Side-chain recognition between a nanobody and a bacterial DUF2750 protein

The target is a bacterial DUF2750 domain-containing protein: MTNRKKEINSILSLKIEEIYLLSIKRIAEYEEVWILDDDGILTYGDEEQIYFPIWPEKIFAELNAINEWEAAQPYSIPLEEFLLDFIPNLIENNYFLSVFPRENAENFIVHPKDFARDINEYIDEYFGESYELTYL

The starting nanobody, numbered sequentially along its chain, is: EVQLVESGGGLVKPGGSLRLSCAASGFAFRFYKMFWFRQAPGKEREFVSAINFFGSTKYADSVKGRFTISRDNAKNSLYLQMNSLRAEDTAVYYCVTPISKYPRNDYYWGQGTLVTVSS

Predicted complex (target, then binder):
């Protein structure tokens, strides 16, 4: 088993709060957010609430391209574009983020504003800078 | 309520130009692929052009080099610039979106705008 495969399995086994914190860290460090695309960004939920899934790395998005999502393709959104363009659209249309959904695990659901704040706080703490976000 | 409202159709001579618009509302336009389809009298609906949420475009062979699809995400609007029009471009043009939602996509169609290319 390769060191990369061991790391992936270790990450997939994290508790729900740990997976969120790792996601914040990696999204801030890599400066990109991954989604799945099949004629648009794939979401899930019901008529009362829609959830917008995101992942910190391509491989984790790819692992969710199964069943009805088998044909979906991973696509990365630059973090600045996500925070300045996508988050406002999520807020306007009453979407929640589903951060790092995994097969056979509970999903971490967060309001887009709370996610953006957590990213900015991480960037400020560890890199000494932050994005100017008018919706916070 | 999802709404797609096309405009800009009309009568034009061969070789002329028209610009179609589609105003979208009731959904998160930013996230979805947009299409133009057309239907000539007595014919089936045919694909014209598509634009993905990140701006990548696709065209039917019959319109390549003459038609340009574009989107304005700030205005929730889709456009089709049609140049070098021919009689065979005569059709009702439809704005279409496959709002992607697990477990299945829902396809929404506008009411269409008529383009007539005639001498």
């Amino acid at each position: 088993m390769t060191n990369r495969k061991k790391e992936i399995n270790s990450i997939l086994s994290l508790k729900i709060e740990e997976i969120y914190l790792l996601s914040i860290k990696r999204i801030a460090e890599y400066e990109e957010v991954w989604i799945l695309d099949d004629d648009g960004i794939l979401t899930y939920g019901d008529e009362e609430q829609i959830y917008f899934p995101i992942w910190p790395e391509k491989i984790f998005a790819e692992l969710n391209a199964i069943n009805e999502w088998e044909a979906a393709q991973p696509y990365s959104i630059p973090l600045e574009e996500f925070l300045l363009d996508f988050i406002p659209n999520l807020i306007e249309n009453n979407y929640f983020l589903s951060v790092f959904p995994r097969e056979n695990a509970e999903n971490f659901i967060v309001h887009p504003k709370d996610f953006a704040r957590d990213i900015n706080e991480y960037i400020d703490e560890y890199f000494g800078e932050s994005y100017e976000l008018t919706y916070l | 309520e999802v709404q797609l409202v096309e405009s800009g159709g009309g009568l034009v001579k061969p070789g002329g130009s028209l610009r179609l618009s589609c105003a979208a509302s009731g959904f998160a336009f930013r996230f979805y692929k947009m299409f133009w389809f057309r239907q000539a009298p007595g014919k089936e609906r045919e694909f014209v052009s598509a634009i993905n949420f990140f701006g990548s475009t696709k065209y039917a062979d019959s319109v390549k080099g003459r038609f340009t699809i574009s989107r304005d995400n700030a205005k929730n609007s889709l456009y089709l610039q049609m140049n070098s029009l021919r009689a065979e471009d005569t059709a009702v043009y439809y704005c279409v979106t496959p709002i992607s939602k697990y477990p299945r996509n829902d396809y929404y169609w506008g009411q269409g705008t008529l383009v007539t290319v005639s001498s």

Every structure and change in binding described here comes from computational prediction, and none from laboratory measurement.

1. Phe53Trp, in CDR2 of the binder, is predicted to strengthen binding. The original phenylalanine lies against Ile35, Asp37, Ile41, Tyr75 and Phe86 of the target, a largely hydrophobic patch with one acidic member. Tryptophan keeps the hydrophobic partners, extends to Gly40 and Ile77, and forms a hydrogen bond with Asp37. The indole probably suits this site because it combines a broader nonpolar face with an NH donor. This variant becomes the working design.

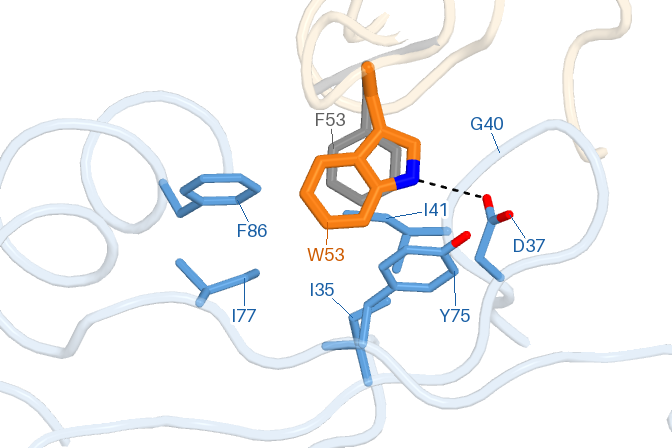
Phe53Trp, with the old side chain in gray, the new one in orange, and target residues Ile35, Asp37, Gly40, Ile41, Tyr75, Ile77 and Phe86 in blue. Dashes in these pictures mark polar contacts in a single prediction; only those that persist from model to model count as bonds in the text.

2. Tyr102Pro, in CDR3, ranks about the same as the working design. The tyrosine only grazes target Gly45 and Asp46, and proline rests against target Tyr44 instead. With the loop so lightly engaged here, there seems to be little to lose by giving up the aromatic ring or the backbone NH. The mutation is not carried forward.

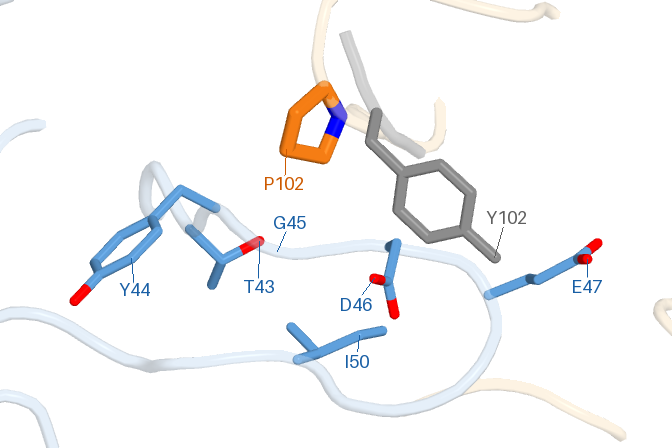
Tyr102Pro beside target residues Thr43 to Glu47 and Ile50.

3. With Trp53Tyr, predicted affinity decreases sharply. The variant cannot be placed reliably on the target, so there are no new contacts to compare with those of tryptophan. Smaller size alone is an unlikely explanation, since phenylalanine is accommodated in the starting design. One possibility is that the tyrosine hydroxyl would point into a nonpolar part of the patch and find no hydrogen-bond partner. Trp53 stays.

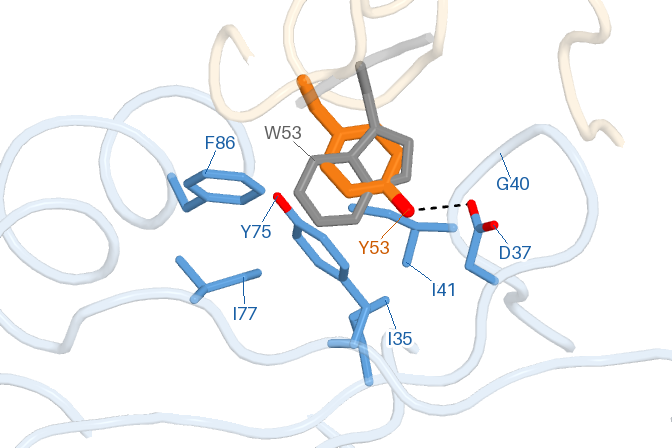
Trp53Tyr, shown with target Ile35, Asp37, Ile41, Tyr75, Ile77 and Phe86.

4. Trp53Ser also ranks far worse, again without a dependable model of the complex. Serine is small and polar, and could hardly cover the target surface that tryptophan spans across Ile35, Ile41, Tyr75, Ile77 and Phe86. Lost hydrophobic burial is the likely cause, and the working design keeps its tryptophan.

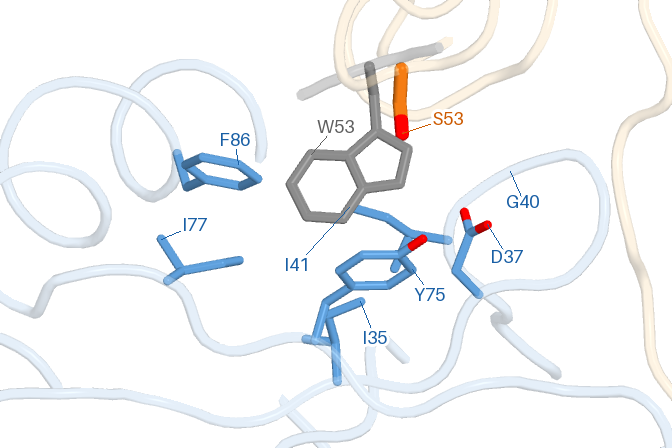
Trp53Ser at the target patch that includes Ile35, Asp37, Ile41, Tyr75 and Phe86.

5. Pro98Phe, near the start of CDR3, is predicted to weaken binding greatly. The proline makes only marginal contact with target Asp39, and no trustworthy arrangement emerges for the phenylalanine variant, so the contacts do not explain the result. Proline may help set the shape of the loop, or there may be no room for a bulky ring. Pro98 is retained.

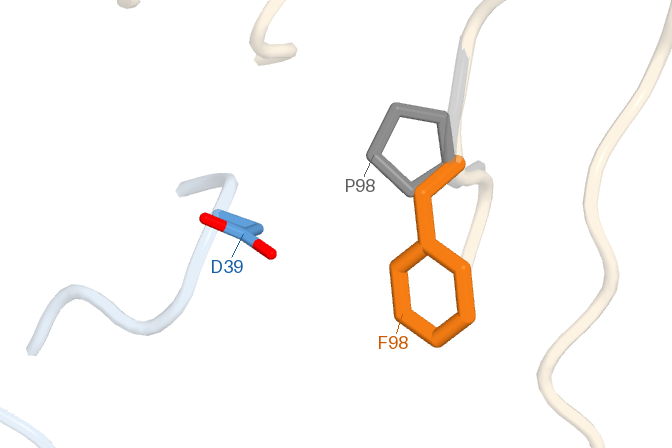
Pro98Phe near target Asp39, with the variant superimposed on the earlier design's pose.

6. Ala28His, in CDR1, brings a large decrease in predicted affinity. The alanine methyl group sits against target Asn93 and Tyr95, whereas the histidine variant has no well-defined bound position. A plausible reading is that the surfaces approach too closely here to admit a larger, polar imidazole ring. The working design keeps Ala28.

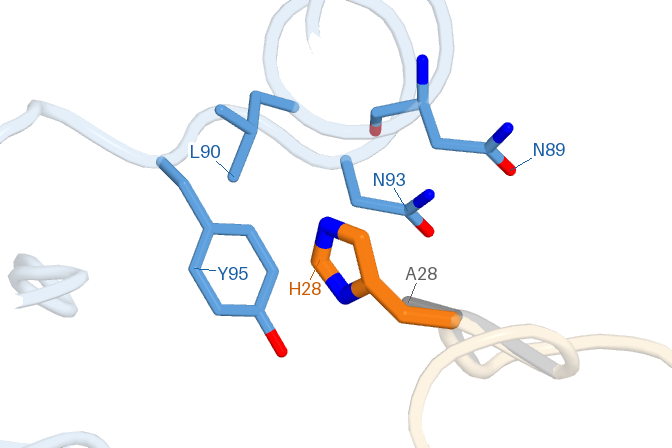
Ala28His overlaid on the earlier design's pose, with target Asn89, Leu90, Asn93 and Tyr95.

7. Lys101Ile, in CDR3, ranks better. Lysine has no stable partner on the target, while isoleucine nestles against Tyr44, Gly45 and Ile50. The neighboring binder residue, Tyr102, also gains main-chain hydrogen bonds to the backbone of target Thr43 and Gly45. The branched hydrocarbon side chain appears to anchor the loop beside this target strand, close enough for the backbones to pair. Ile101 joins Trp53 in the working design.

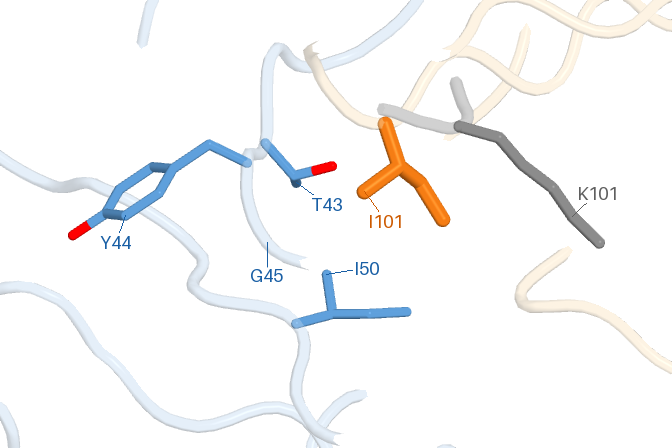
Lys101Ile with target Thr43, Tyr44, Gly45 and Ile50.

8. Phe54Ile, in CDR2, leaves predicted affinity essentially unchanged. Both side chains lean on target Tyr75, which suggests that this contact does not depend on an aromatic ring in the binder. The variant offers no advantage and is set aside.

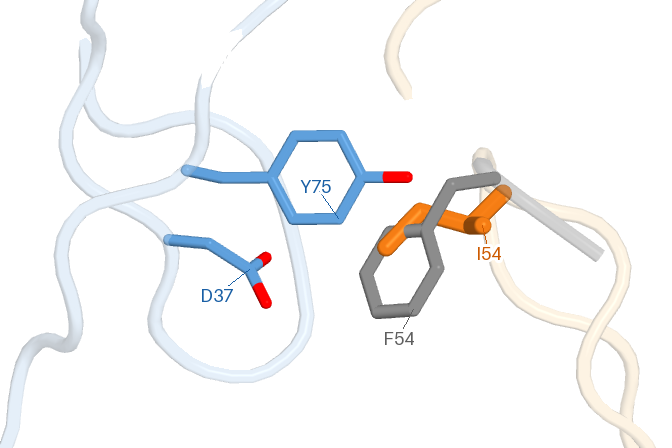
Phe54Ile next to target Asp37 and Tyr75.

9. Arg30Ser, in CDR1, is predicted to weaken binding. Arginine forms salt bridges with Glu81 and Asp85 on a helical stretch of the target, and lies along Asp85, Phe86 and Asn89. Serine offers only a hydrogen bond to Asn89. A short, neutral side chain apparently cannot make up for the charge pairing and the reach of arginine, so Arg30 remains.

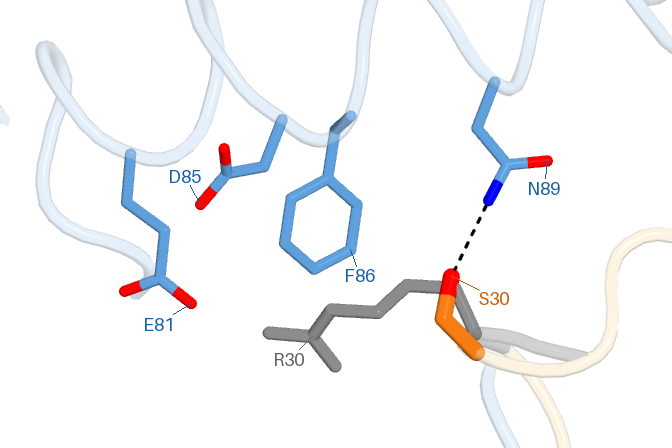
Arg30Ser with target Glu81, Asp85, Phe86 and Asn89.

10. Predicted affinity decreases with Phe31Ile, also in CDR1. The phenylalanine ring is surrounded by target Ile41, Phe52, Phe86, Asn89, Leu90 and Tyr95, and its main chain is hydrogen-bonded to that of Ile41. Isoleucine preserves this bond and still meets Ile41, Phe52 and Phe86, but no longer reaches Asn89, Leu90 or Tyr95. Hydrophobic character alone seems insufficient when the side chain fills only part of the pocket. Phe31 is kept.

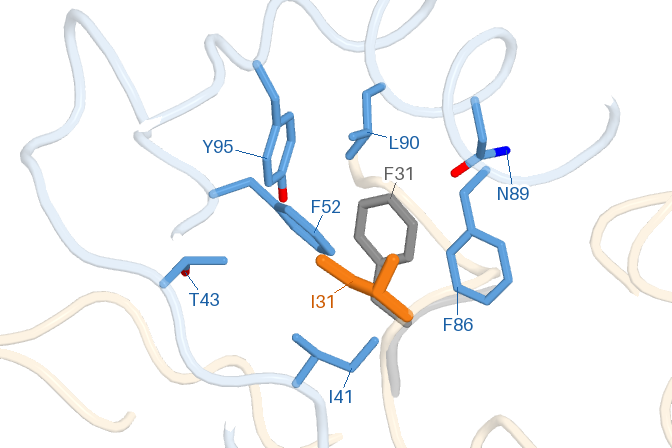
Phe31Ile among target Ile41, Phe52, Phe86, Asn89, Leu90 and Tyr95.

11. Trp53Val ranks worse than the working design. Of the target residues that tryptophan covers, valine touches only Ile41, and the hydrogen bond to Asp37 disappears. Binder Phe54 comes into contact with target Asp37, but this does not appear to compensate for the vacated patch. The penalty is milder than with tyrosine or serine, perhaps because valine has no hydroxyl or because Ile101 now supports the complex; these variants do not separate the two explanations. Trp53 stays in place.

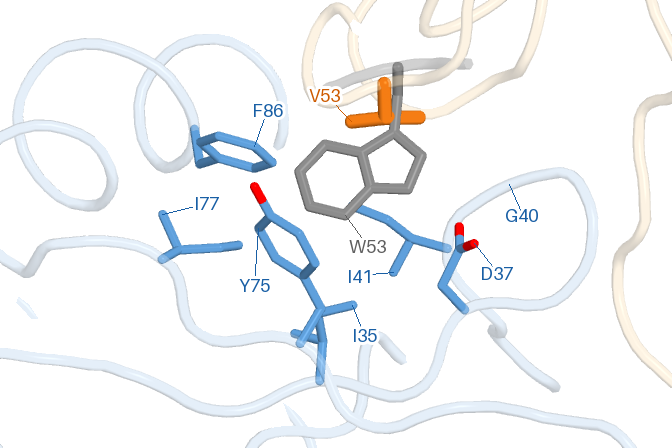
Trp53Val, shown with target Ile35, Asp37, Ile41, Tyr75, Ile77 and Phe86.

12. Tyr102Pro, now made in a design carrying Ile101, is predicted to weaken binding. Here Tyr102 pairs its backbone with target Thr43 and Gly45 and contacts Tyr44 and Glu68. Proline touches Tyr44 and Gly45 but loses the backbone pairing, and binder Ile101 loses its hold on target Tyr44, Gly45 and Ile50. Proline has no amide hydrogen and restricts the main chain, which probably matters now because there is a pairing to disrupt, as there was not in variant 2. The mutation is rejected.

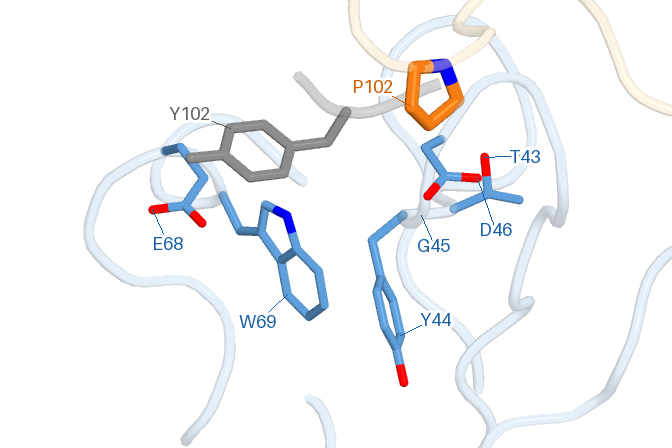
Tyr102Pro with target Thr43, Tyr44, Gly45, Asp46, Glu68 and Trp69.

13. Arg30Asn decreases predicted affinity. Like serine, asparagine forms a hydrogen bond with target Asn89 and gives up the salt bridges to Glu81 and Asp85. Binder Ala28 also loses contact with target Asn93 and Tyr95. That both neutral, polar replacements fall short points to a preference for a long, positively charged side chain, and Arg30 is again retained.

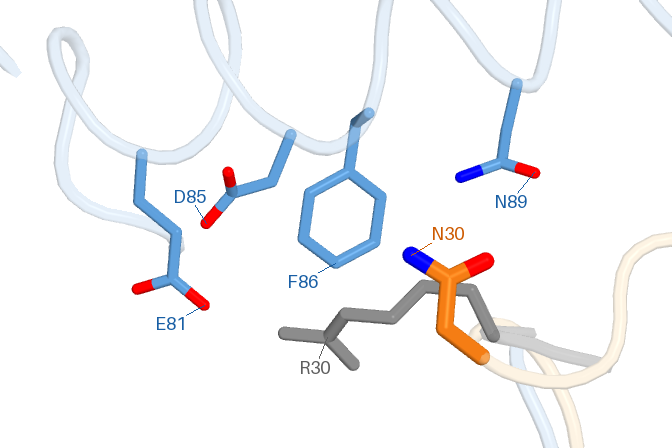
Arg30Asn alongside target Glu81, Asp85, Phe86 and Asn89.

14. Ala28Pro makes no appreciable difference to the ranking. Proline meets target Asn93 and Tyr95 as alanine does, although binder Arg30 no longer lies against target Asn89. Taken with the histidine variant, this suggests that the position accepts compact, nonpolar side chains. The working design continues with alanine.

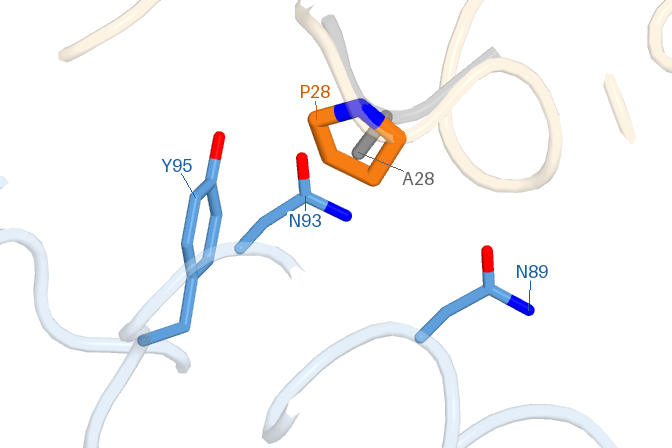
Ala28Pro near target Asn89, Asn93 and Tyr95.

15. Pro103Ser, in CDR3, ranks worse. The proline merely brushes target Gly45 and serine has no persistent contact, but the neighboring residues change partners. Binder Ile101 leaves target Tyr44 and Gly45, and binder Tyr102 loses its backbone bond to target Thr43 while picking up a contact with Glu47. Binder Arg104 gains a salt bridge to target Asp38 and a hydrogen bond to the backbone of Glu68. Proline probably holds the loop in register with the target strand, an arrangement that seems to be worth more than the new contacts. Pro103 is kept.

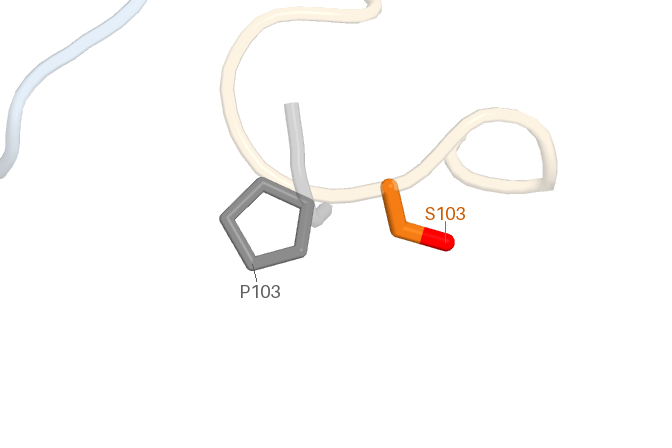
Pro103Ser, with the old binder superimposed on the new pose and no target residue near enough to be drawn.

16. With Phe54Asn, predicted affinity increases. Phenylalanine rests on target Tyr75, which asparagine scarcely reaches, but nearby binder Asn52 gains a hydrogen bond to target Asp37. The benefit may therefore be indirect: a smaller, polar residue could let CDR2 settle around the aspartate in a way that phenylalanine and isoleucine do not. Asn54 is taken into the working design.

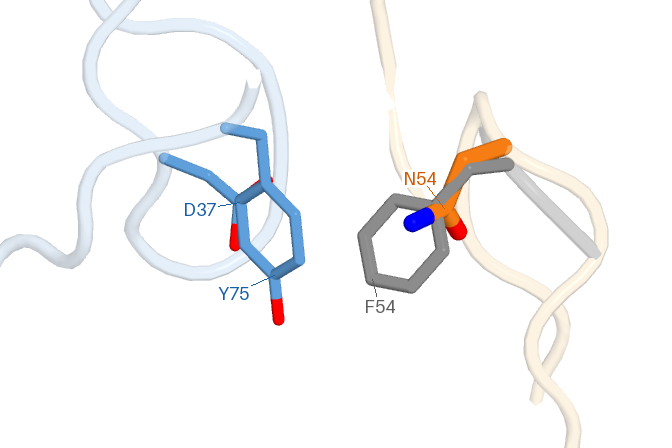
Phe54Asn next to target Asp37 and Tyr75.

17. Tyr102Ser is predicted to leave binding about as strong as before. Serine maintains the backbone hydrogen bonds to target Thr43 and Gly45 and the contacts with Tyr44 and Trp69. It trades the tyrosine's packing against Glu68 for hydrogen bonds to Glu68 and Trp69. Set beside the proline variants, this implies that the main chain at position 102 matters more than the aromatic ring. The working design keeps Tyr102.

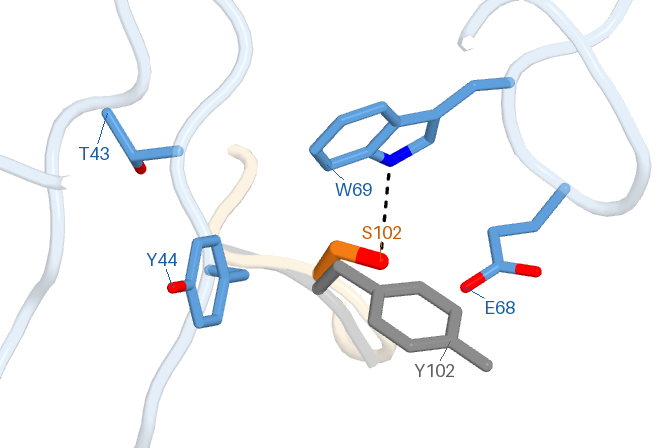
Tyr102Ser with target Thr43, Tyr44, Glu68 and Trp69.

The best design overall is Phe53Trp/Phe54Asn/Lys101Ile, which ranks far better than the starting nanobody and has a confidently predicted interface. Its sequence is: EVQLVESGGGLVKPGGSLRLSCAASGFAFRFYKMFWFRQAPGKEREFVSAINWNGSTKYADSVKGRFTISRDNAKNSLYLQMNSLRAEDTAVYYCVTPISIYPRNDYYWGQGTLVTVSS

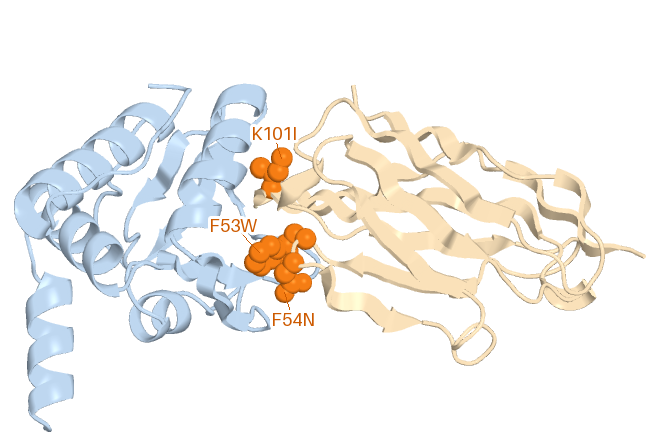
The whole final complex, with the target in pale blue, the binder in pale orange, and the side chains of Phe53Trp/Phe54Asn/Lys101Ile as orange spheres.

Against this target, the predictions favor large aromatic side chains at binder positions 31 and 53, covering adjoining hydrophobic sites that share target Ile41 and Phe86. Phenylalanine ranks above isoleucine at 31. At 53, tryptophan does best of the residues tried, adding a hydrogen bond to target Asp37, while tyrosine, serine and valine are best avoided.

Around this core, the predictions favor partners for the target's acidic groups. Arginine at 30 bridges to Glu81 and Asp85, and shorter neutral residues rank lower. Asparagine at 54 is preferred to the hydrophobic residues tried, possibly because it lets binder Asn52 reach Asp37. Binder Lys33 pairs with target Asp39, and binder Tyr32 bonds to target Tyr95, although no variant tests either. Position 28 accommodates a compact alanine or proline, but not histidine.

In CDR3, the favored arrangement is a hydrophobic isoleucine at 101, against target Tyr44, Gly45 and Ile50, followed by a residue whose backbone can pair with Thr43 and Gly45. Tyrosine and serine both serve at 102, whereas proline carries a predicted cost once that pairing exists. The prolines at 98 and 103 are best left in place: they hardly meet the target, yet the replacement tried at each lowers predicted affinity, perhaps by changing the shape of the loop.